User: The target is the bacterial RNA-binding protein yhbY: MQLAGFQRKHLKGLAHGLKPIVFVGKEGLTDPVHDAVEEALLGHELIKVRFLDFKDQRKDLAEKLAKKSQSALVGMIGHLAILYRPHPEPEHRRVELPTKKDKKEKKKDK

The starting design is an antibody Fv: VH: QVKLQQSGAEFVKAGASVKLSCKTSGYTIIDFKMHWVKQSPGQGLEWIGEINPYNDETNYNQKFKGKATLTVDKSSSTAYMHLNSLTSEDSAVYYCTSEYDGGGSWGQGTTVTVSS VL: DIELTQSPLSLPVSLGDQASISCTSSQSLQAFKNVYFLHWYLQKPGQSPKLLIYTAIYRQSGVPDRFSGSGSGTDFTLKISRVEAADLGIYFCSQDVQLPDTFGGGTKLEIK

Here is the predicted structure of the unmutated complex.
Amino acid sequence: MQLAGFQRKHLKGLAHGLKPIVFVGKEGLTDPVHDAVEEALLGHELIKVRFLDFKDQRKDLAEKLAKKSQSALVGMIGHLAILYRPHPEPEHRRVELPTKKDKKEKKKDK
Amino acid sequence: QVKLQQSGAEFVKAGASVKLSCKTSGYTIIDFKMHWVKQSPGQGLEWIGEINPYNDETNYNQKFKGKATLTVDKSSSTAYMHLNSLTSEDSAVYYCTSEYDGGGSWGQGTTVTVSS
Amino acid sequence: DIELTQSPLSLPVSLGDQASISCTSSQSLQAFKNVYFLHWYLQKPGQSPKLLIYTAIYRQSGVPDRFSGSGSGTDFTLKISRVEAADLGIYFCSQDVQLPDTFGGGTKLEIK
């Protein structure tokens, strides 16, 4: 999933208030971890994942999580990865993602 | 090395105010909420409130709303708690604690003693 | 507010014993499927609280594996498989699933 720079900045801002609900232990990217990521993305769309180890590997592991879950890696905050995937059903989406059209309309109104 | 260094003990009269500080090092203060906790002698722990240094958003325990005010100076990486209109019920040890380590990073505590 | 009730209030032990401390909440501490925002702290005399277990089951870095957390919903347990002198003090549970954050009343682990 691809995100524009202003979209990443927006999502990272929203994520600062979130607590992690997915945890990756020393056993790494196990099937239960992938299942937890899938369920968390369906329920919350924007989530934080905490790595309990893997100092230098965290970003690479986060990229693998994003690829497997077909989500976007928004960024890293310390030990935490921020993942985003909108709900497949538009009527269940809760996270607003700004678009180029939204940005142009606000500029024109001013 | 993560460190939360709190200001020294306070001995104040009832009705006065005090401003406690919590200086952080070893992590990026803007990325994690800071919490404040009260511990009265012989009693448990009470959560006072939290501040998100990213946007200065605060949440207070209703019991401390109007009593405590939380702020952060991002340039000095220091969190503050202002306590007003002190009474003997405010005599306690006050801790700051960071979400950096999932609640694992606590200051050493600041003792506030309020006299009549 | 979510109330946390700890049991027992005082737990006398001999060194080397197993110890078990209970924390019961007035409401579910579930933040997500199989995720419970219940945490355990140890406070030794003259020290600030020290995190032992976060999110019901995860040991904080540097905490020995003789400490384990378990539970779900409203009922949680901290176990110490072999008590050492360094484990003595007051244990607190806490929750941050719902504001205001709250703490249990404490369990004093002490020598018989």

How does it sit on the target?

Advisor: The structures and binding changes described here are computed, with no measurement to confirm them. H: and L: mark the binder's heavy and light chains, each numbered sequentially; residues without a prefix are the target's.

In the heavy chain, H:Y54 lies against helix residues G13 and H16. H:D31 hydrogen-bonds to H16 and joins H:F32 against I77. H:Y100 hydrogen-bonds to H79, and H:D101 forms a salt bridge with R50. In the light chain, L:F32 covers I21, E39, A40 and H44, while L:K33 pairs with E39. L:F37 and L:D96 meet K19, and L:Y54, L:T55 and L:Y58 gather around F23.

User: How would L:F32K change the binder's engagement with the target?

Advisor: It is predicted to weaken engagement. The CDR-L1 phenylalanine rests on I21, E39, A40 and H44, whereas the lysine mutant cannot be placed reliably. A charge probably suits the nonpolar I21 and A40 poorly, even with E39 nearby. The start remains the working design.

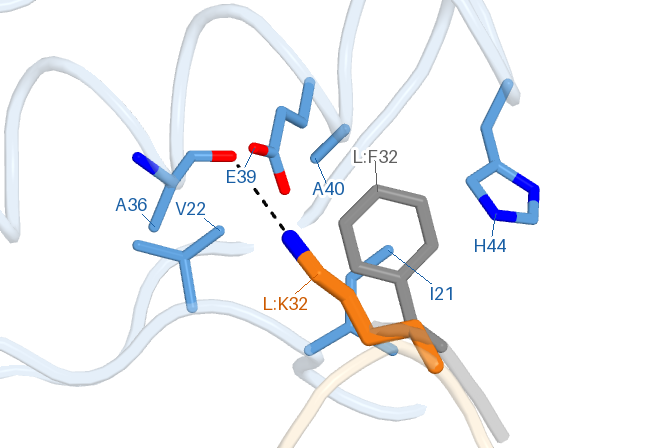
L:F32K near I21, V22, A36, E39, A40 and H44, with the old side chain gray, the new one orange and target residues blue. These views use one predicted model apiece and draw its polar contacts as dashes; the discussion ignores those that don't recur across predictions.

User: Would H:N52S make the binder better?

Advisor: Probably not; predicted binding looks about the same. This CDR-H2 asparagine only grazes H16 and G17, and serine grazes H16. Elsewhere, L:V35 gains contact with F23 while H:D31 loses its hydrogen bond to H16, changes that may offset each other. The swap is not kept.

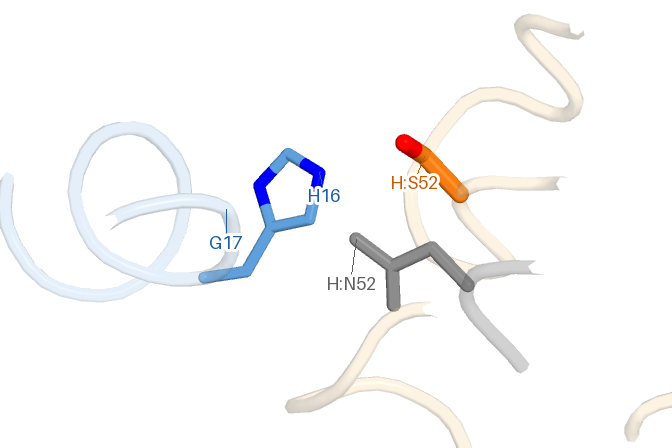
H:N52S beside target residues H16 and G17.

User: Rate H:Y54Q, L:F37W and L:Y58V together as a modification to binding.

Advisor: Very harmful, the prediction suggests. The original rings touch separate patches: H:Y54 at G13 and H16, L:F37 at K19, and L:Y58 at F23 and L52. The mutant has no dependable bound model, and no single swap can be blamed. All are dropped.

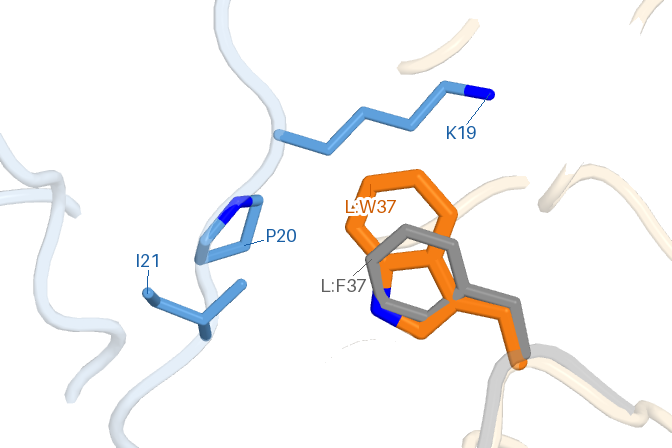
L:F37W near K19, P20 and I21, with the mutant laid onto the working design's pose.

User: In which direction does H:Y54E push binding?

Advisor: Sharply downward, as modelled. This CDR-H2 tyrosine lies on G13 and H16, and where the glutamate would sit is uncertain. A glycine leaves helix backbone exposed, which plausibly suits a flat ring better than a carboxylate that prefers water. Tyrosine stays.

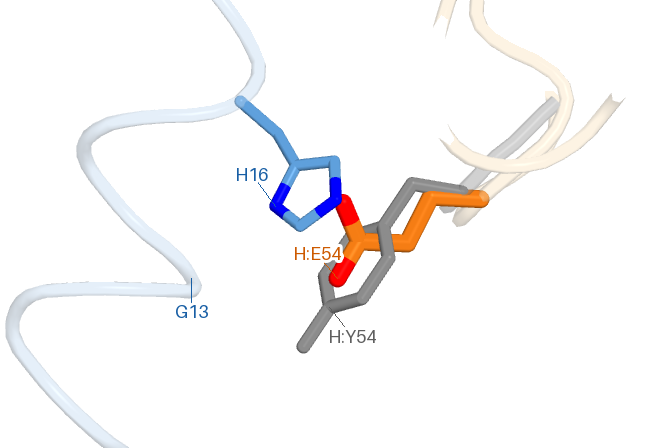
H:Y54E near G13 and H16, overlaid on the working design's pose.

User: How would H:G102P change engagement?

Advisor: It is expected to weaken it. The glycine only brushes R50, and the mutant's placement is unresolved, so contacts do not explain the loss. Proline may restrict a backbone shape that CDR-H3 needs. The working design keeps glycine.

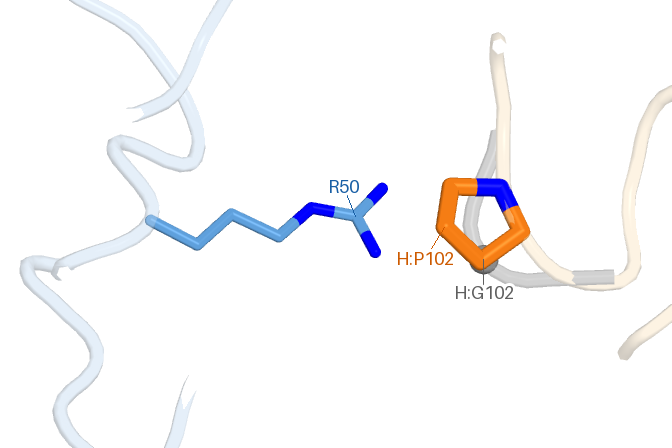
H:G102P near R50, superimposed on the working design's pose.

User: Would H:Y54G make the binder better?

Advisor: Probably not; it looks worse in the prediction. Glycine has no side chain to cover G13 and H16, and no trustworthy arrangement emerges. Since this swap adds no charge, losing the ring itself seems costly. It is set aside.

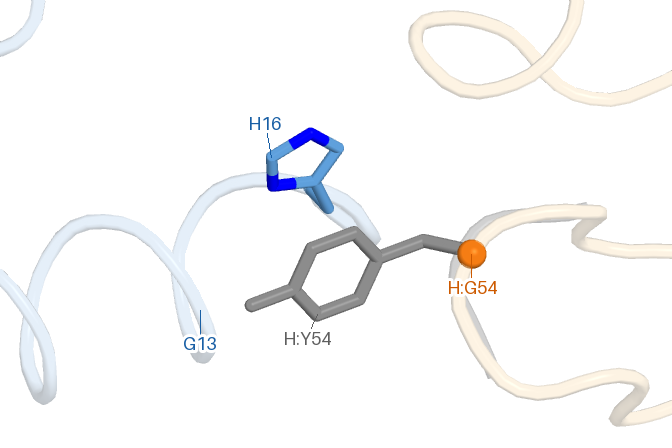
H:Y54G beside G13 and H16, shown in the working design's pose.

User: Rate L:F32L as a modification to binding.

Advisor: Beneficial, most likely, going by the prediction. Leucine keeps the contacts with I21, E39 and A40 and gives up H44. It may fit this patch more easily than a rigid ring while staying nonpolar, unlike lysine.

Elsewhere, H:E99 gains a salt bridge with K19 and L:F37 reaches I21. Against that, H:K33 comes near the like-charged K19, L:K33 loses its salt bridge with E39, and L:D96 loses its backbone hydrogen bond to K19. The gain may therefore reflect a wider resettling. This mutant becomes the working design.

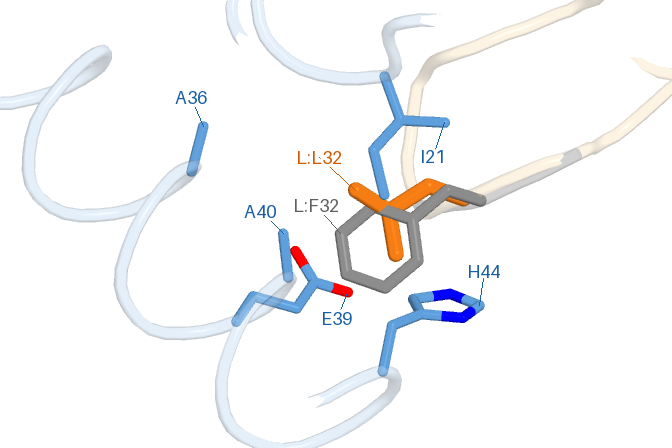
L:F32L among I21, A36, E39, A40 and H44.

User: In which direction does L:K33G push binding?

Advisor: Steeply downward, by prediction. The lysine still leans on E39, though without a salt bridge, and the glycine mutant has no clear docking position. Beyond removing that contact, glycine may loosen CDR-L1 right next to L:L32. Lysine stays.

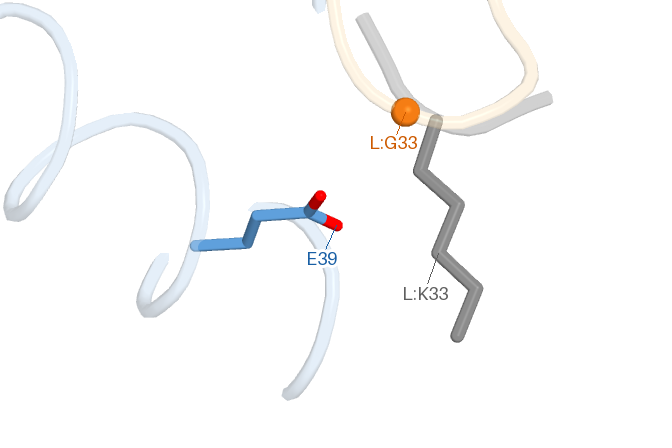
L:K33G next to target residue E39.

User: How would H:D31E change engagement?

Advisor: It greatly weakens predicted engagement. The CDR-H1 aspartate hydrogen-bonds to H16 and sits against I77; the mutant's contacts are uncertain. Glutamate has the same charge but is a carbon longer, which suggests that length matters here. The swap is dropped.

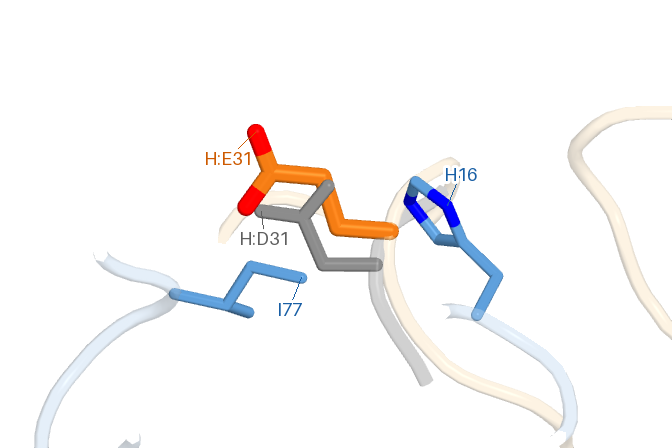
H:D31E near H16 and I77, overlaid on the working design's pose.

User: Would H:F32T make the binder better?

Advisor: Probably not; it is predicted to be far worse. In the working design, this CDR-H1 ring covers I77 and L80, both nonpolar strand residues. The mutant cannot be positioned with confidence, but threonine is probably too short and polar to do that job. Phenylalanine stays.

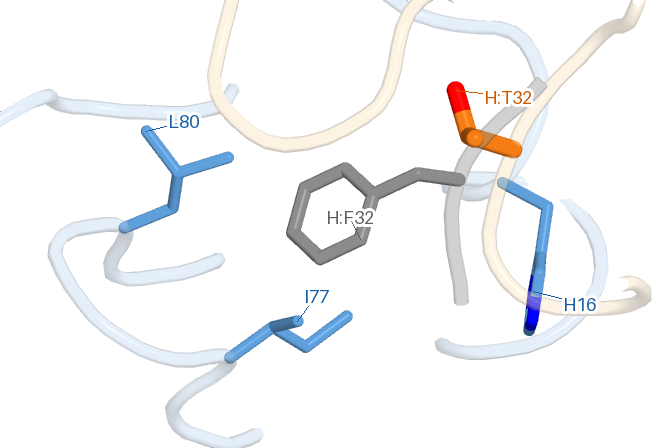
H:F32T with H16, I77 and L80.

User: Rate H:K33S as a modification to binding.

Advisor: Very harmful, as computed. This CDR-H1 lysine touches G17 and lies near the positive K19, while the serine mutant yields no reliable complex. Serine should remove any repulsion, so the lysine's contact with G17, or its support of the binder's own loops, may matter more. The working design is unchanged.

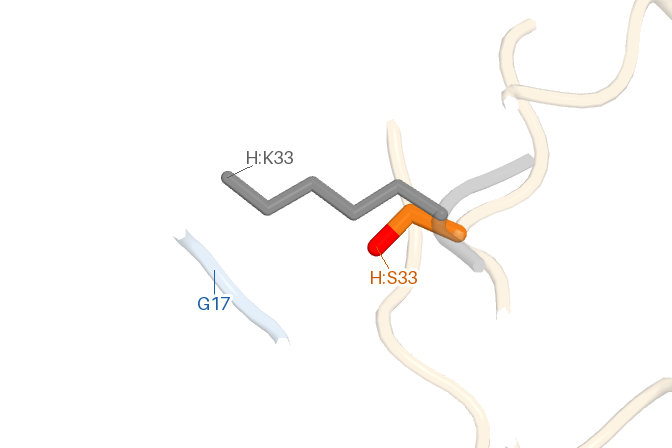
H:K33S near G17, laid onto the working design's pose.

User: In which direction does L:Y54V push binding?

Advisor: Strongly upward, in the prediction. This framework tyrosine contacts F23, R50 and L52, and valine retains only F23. Meanwhile L:V35 gains contact with F23, H:K33 is no longer close to K19, and L:K33 stops leaning on E39. A smaller nonpolar side chain may let the binder settle better around F23, though the contacts alone do not explain so large a gain. The swap joins L:F32L in the working design.

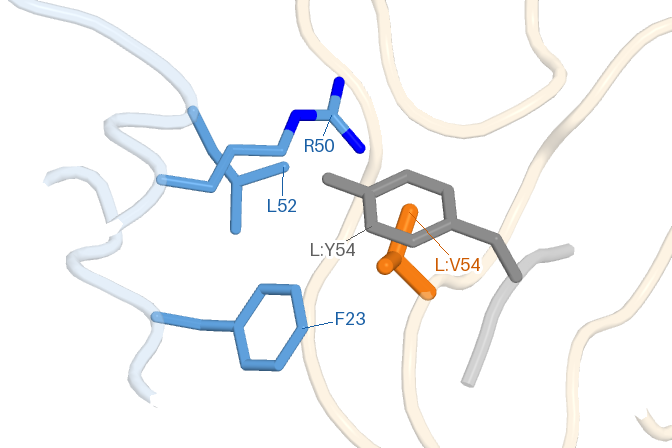
L:Y54V beside F23, R50 and L52.

User: How would L:V35L change engagement?

Advisor: It weakens modelled engagement. The CDR-L1 valine touches F23, and leucine reaches both F23 and I21. The added contact brings no benefit, perhaps because the larger side chain crowds its neighbours. Valine stays.

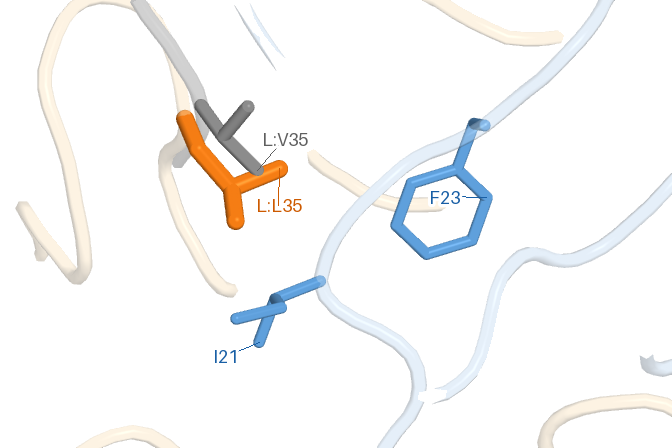
L:V35L with I21 and F23.

User: Would L:F37Y, L:V97T and L:D101N together make the binder better?

Advisor: Probably, yes; predicted binding improves. In CDR-L1, L:Y37 keeps the ring's contacts with K19 and F23 and adds a hydrogen bond to the backbone of P20. In CDR-L3, L:T97 skims K19 where valine had no steady contact, and neither L:D101 nor L:N101 engages the target consistently. L:L32 also gains A36. The new hydrogen bond is a plausible contributor, but no mutant isolates it. All three swaps enter the working design.

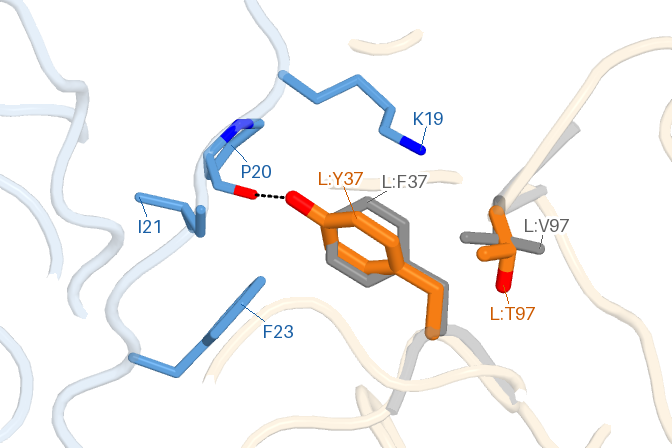
L:F37Y and L:V97T near K19, P20, I21 and F23.

User: Rate H:I30M, H:Y100G and L:A31L as a combined modification.

Advisor: Harmful, most likely, according to the prediction. H:M30 grazes H16 as isoleucine does, and L:L31 rests on I21 as alanine does. H:Y100G gives up packing and a backbone hydrogen bond with H79, leaving a faint touch on R50. That loss, a looser CDR-H3 or added bulk at the other sites could each contribute. None is kept.

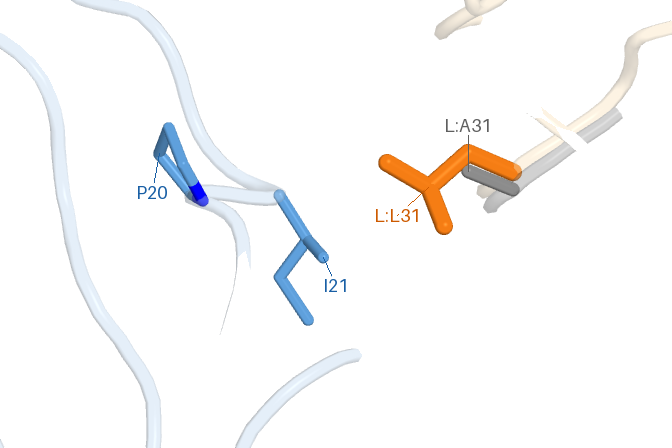
L:A31L beside P20 and I21.

User: In which direction does H:Y100N push binding?

Advisor: Nowhere much; predicted binding stays about level. Tyrosine's contacts with H79 disappear, and asparagine makes no steady replacement. H:D101 gains a salt bridge with R50, while H:D31 loses its hydrogen bond to H16 and H:F32 leaves I77. The ring seems dispensable, or the salt bridge may compensate. The working design keeps tyrosine.

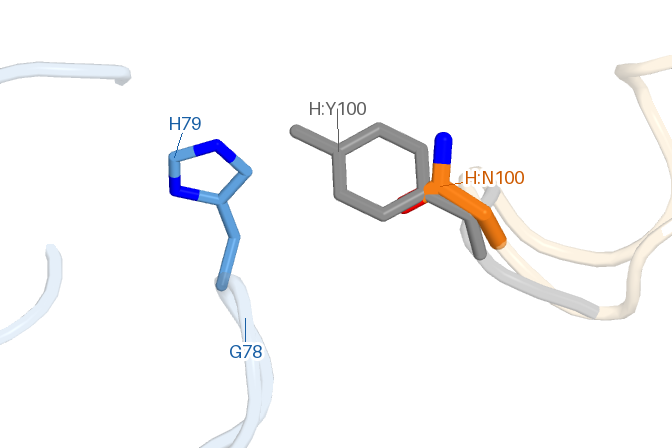
H:Y100N near G78 and H79.

User: Which design comes out best overall?

Advisor: The one carrying L:F32L, L:F37Y, L:Y54V, L:V97T and L:D101N, with the heavy chain unchanged. It is predicted to bind far better than the start, and its interface is modelled with confidence.

Its sequence is: VH: QVKLQQSGAEFVKAGASVKLSCKTSGYTIIDFKMHWVKQSPGQGLEWIGEINPYNDETNYNQKFKGKATLTVDKSSSTAYMHLNSLTSEDSAVYYCTSEYDGGGSWGQGTTVTVSS VL: DIELTQSPLSLPVSLGDQASISCTSSQSLQALKNVYYLHWYLQKPGQSPKLLIVTAIYRQSGVPDRFSGSGSGTDFTLKISRVEAADLGIYFCSQDTQLPNTFGGGTKLEIK

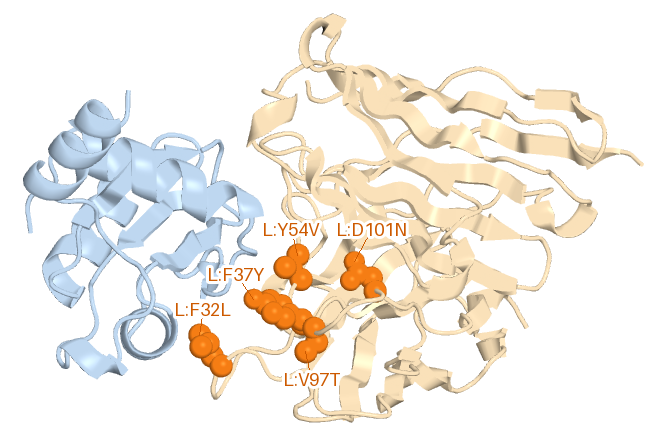
The whole final complex, with the target pale blue, the binder pale orange and side chains that differ from the start as orange spheres.

User: What does this target want from a binder?

Advisor: The predictions favor modestly sized nonpolar side chains around I21 and F23. In the final model, L:L32 meets I21 and the helix bearing A36, E39 and A40; L:V35 touches F23; and L:V54 reaches F23 and L52. Tyrosines L:Y37 and L:Y58 combine packing with hydrogen bonds to the target's backbone, though neither is tested alone. L:D96 hydrogen-bonds to K19, and L:Q60 and H:D101 to R50.

On the heavy chain, they favor an aromatic H:Y54 over G13 and H16, an aromatic H:F32 over I77 and L80, and the short acidic H:D31 beside H16. H:N52 and H:Y100 each tolerate a smaller polar replacement.

They argue against putting lysine in place of L:L32, removing the ring of H:F32 or H:Y54, lengthening H:D31 or L:V35, trimming H:K33 or L:K33, and replacing H:G102 with proline. On this surface, how well a side chain fits appears to matter more than how much of the target it touches.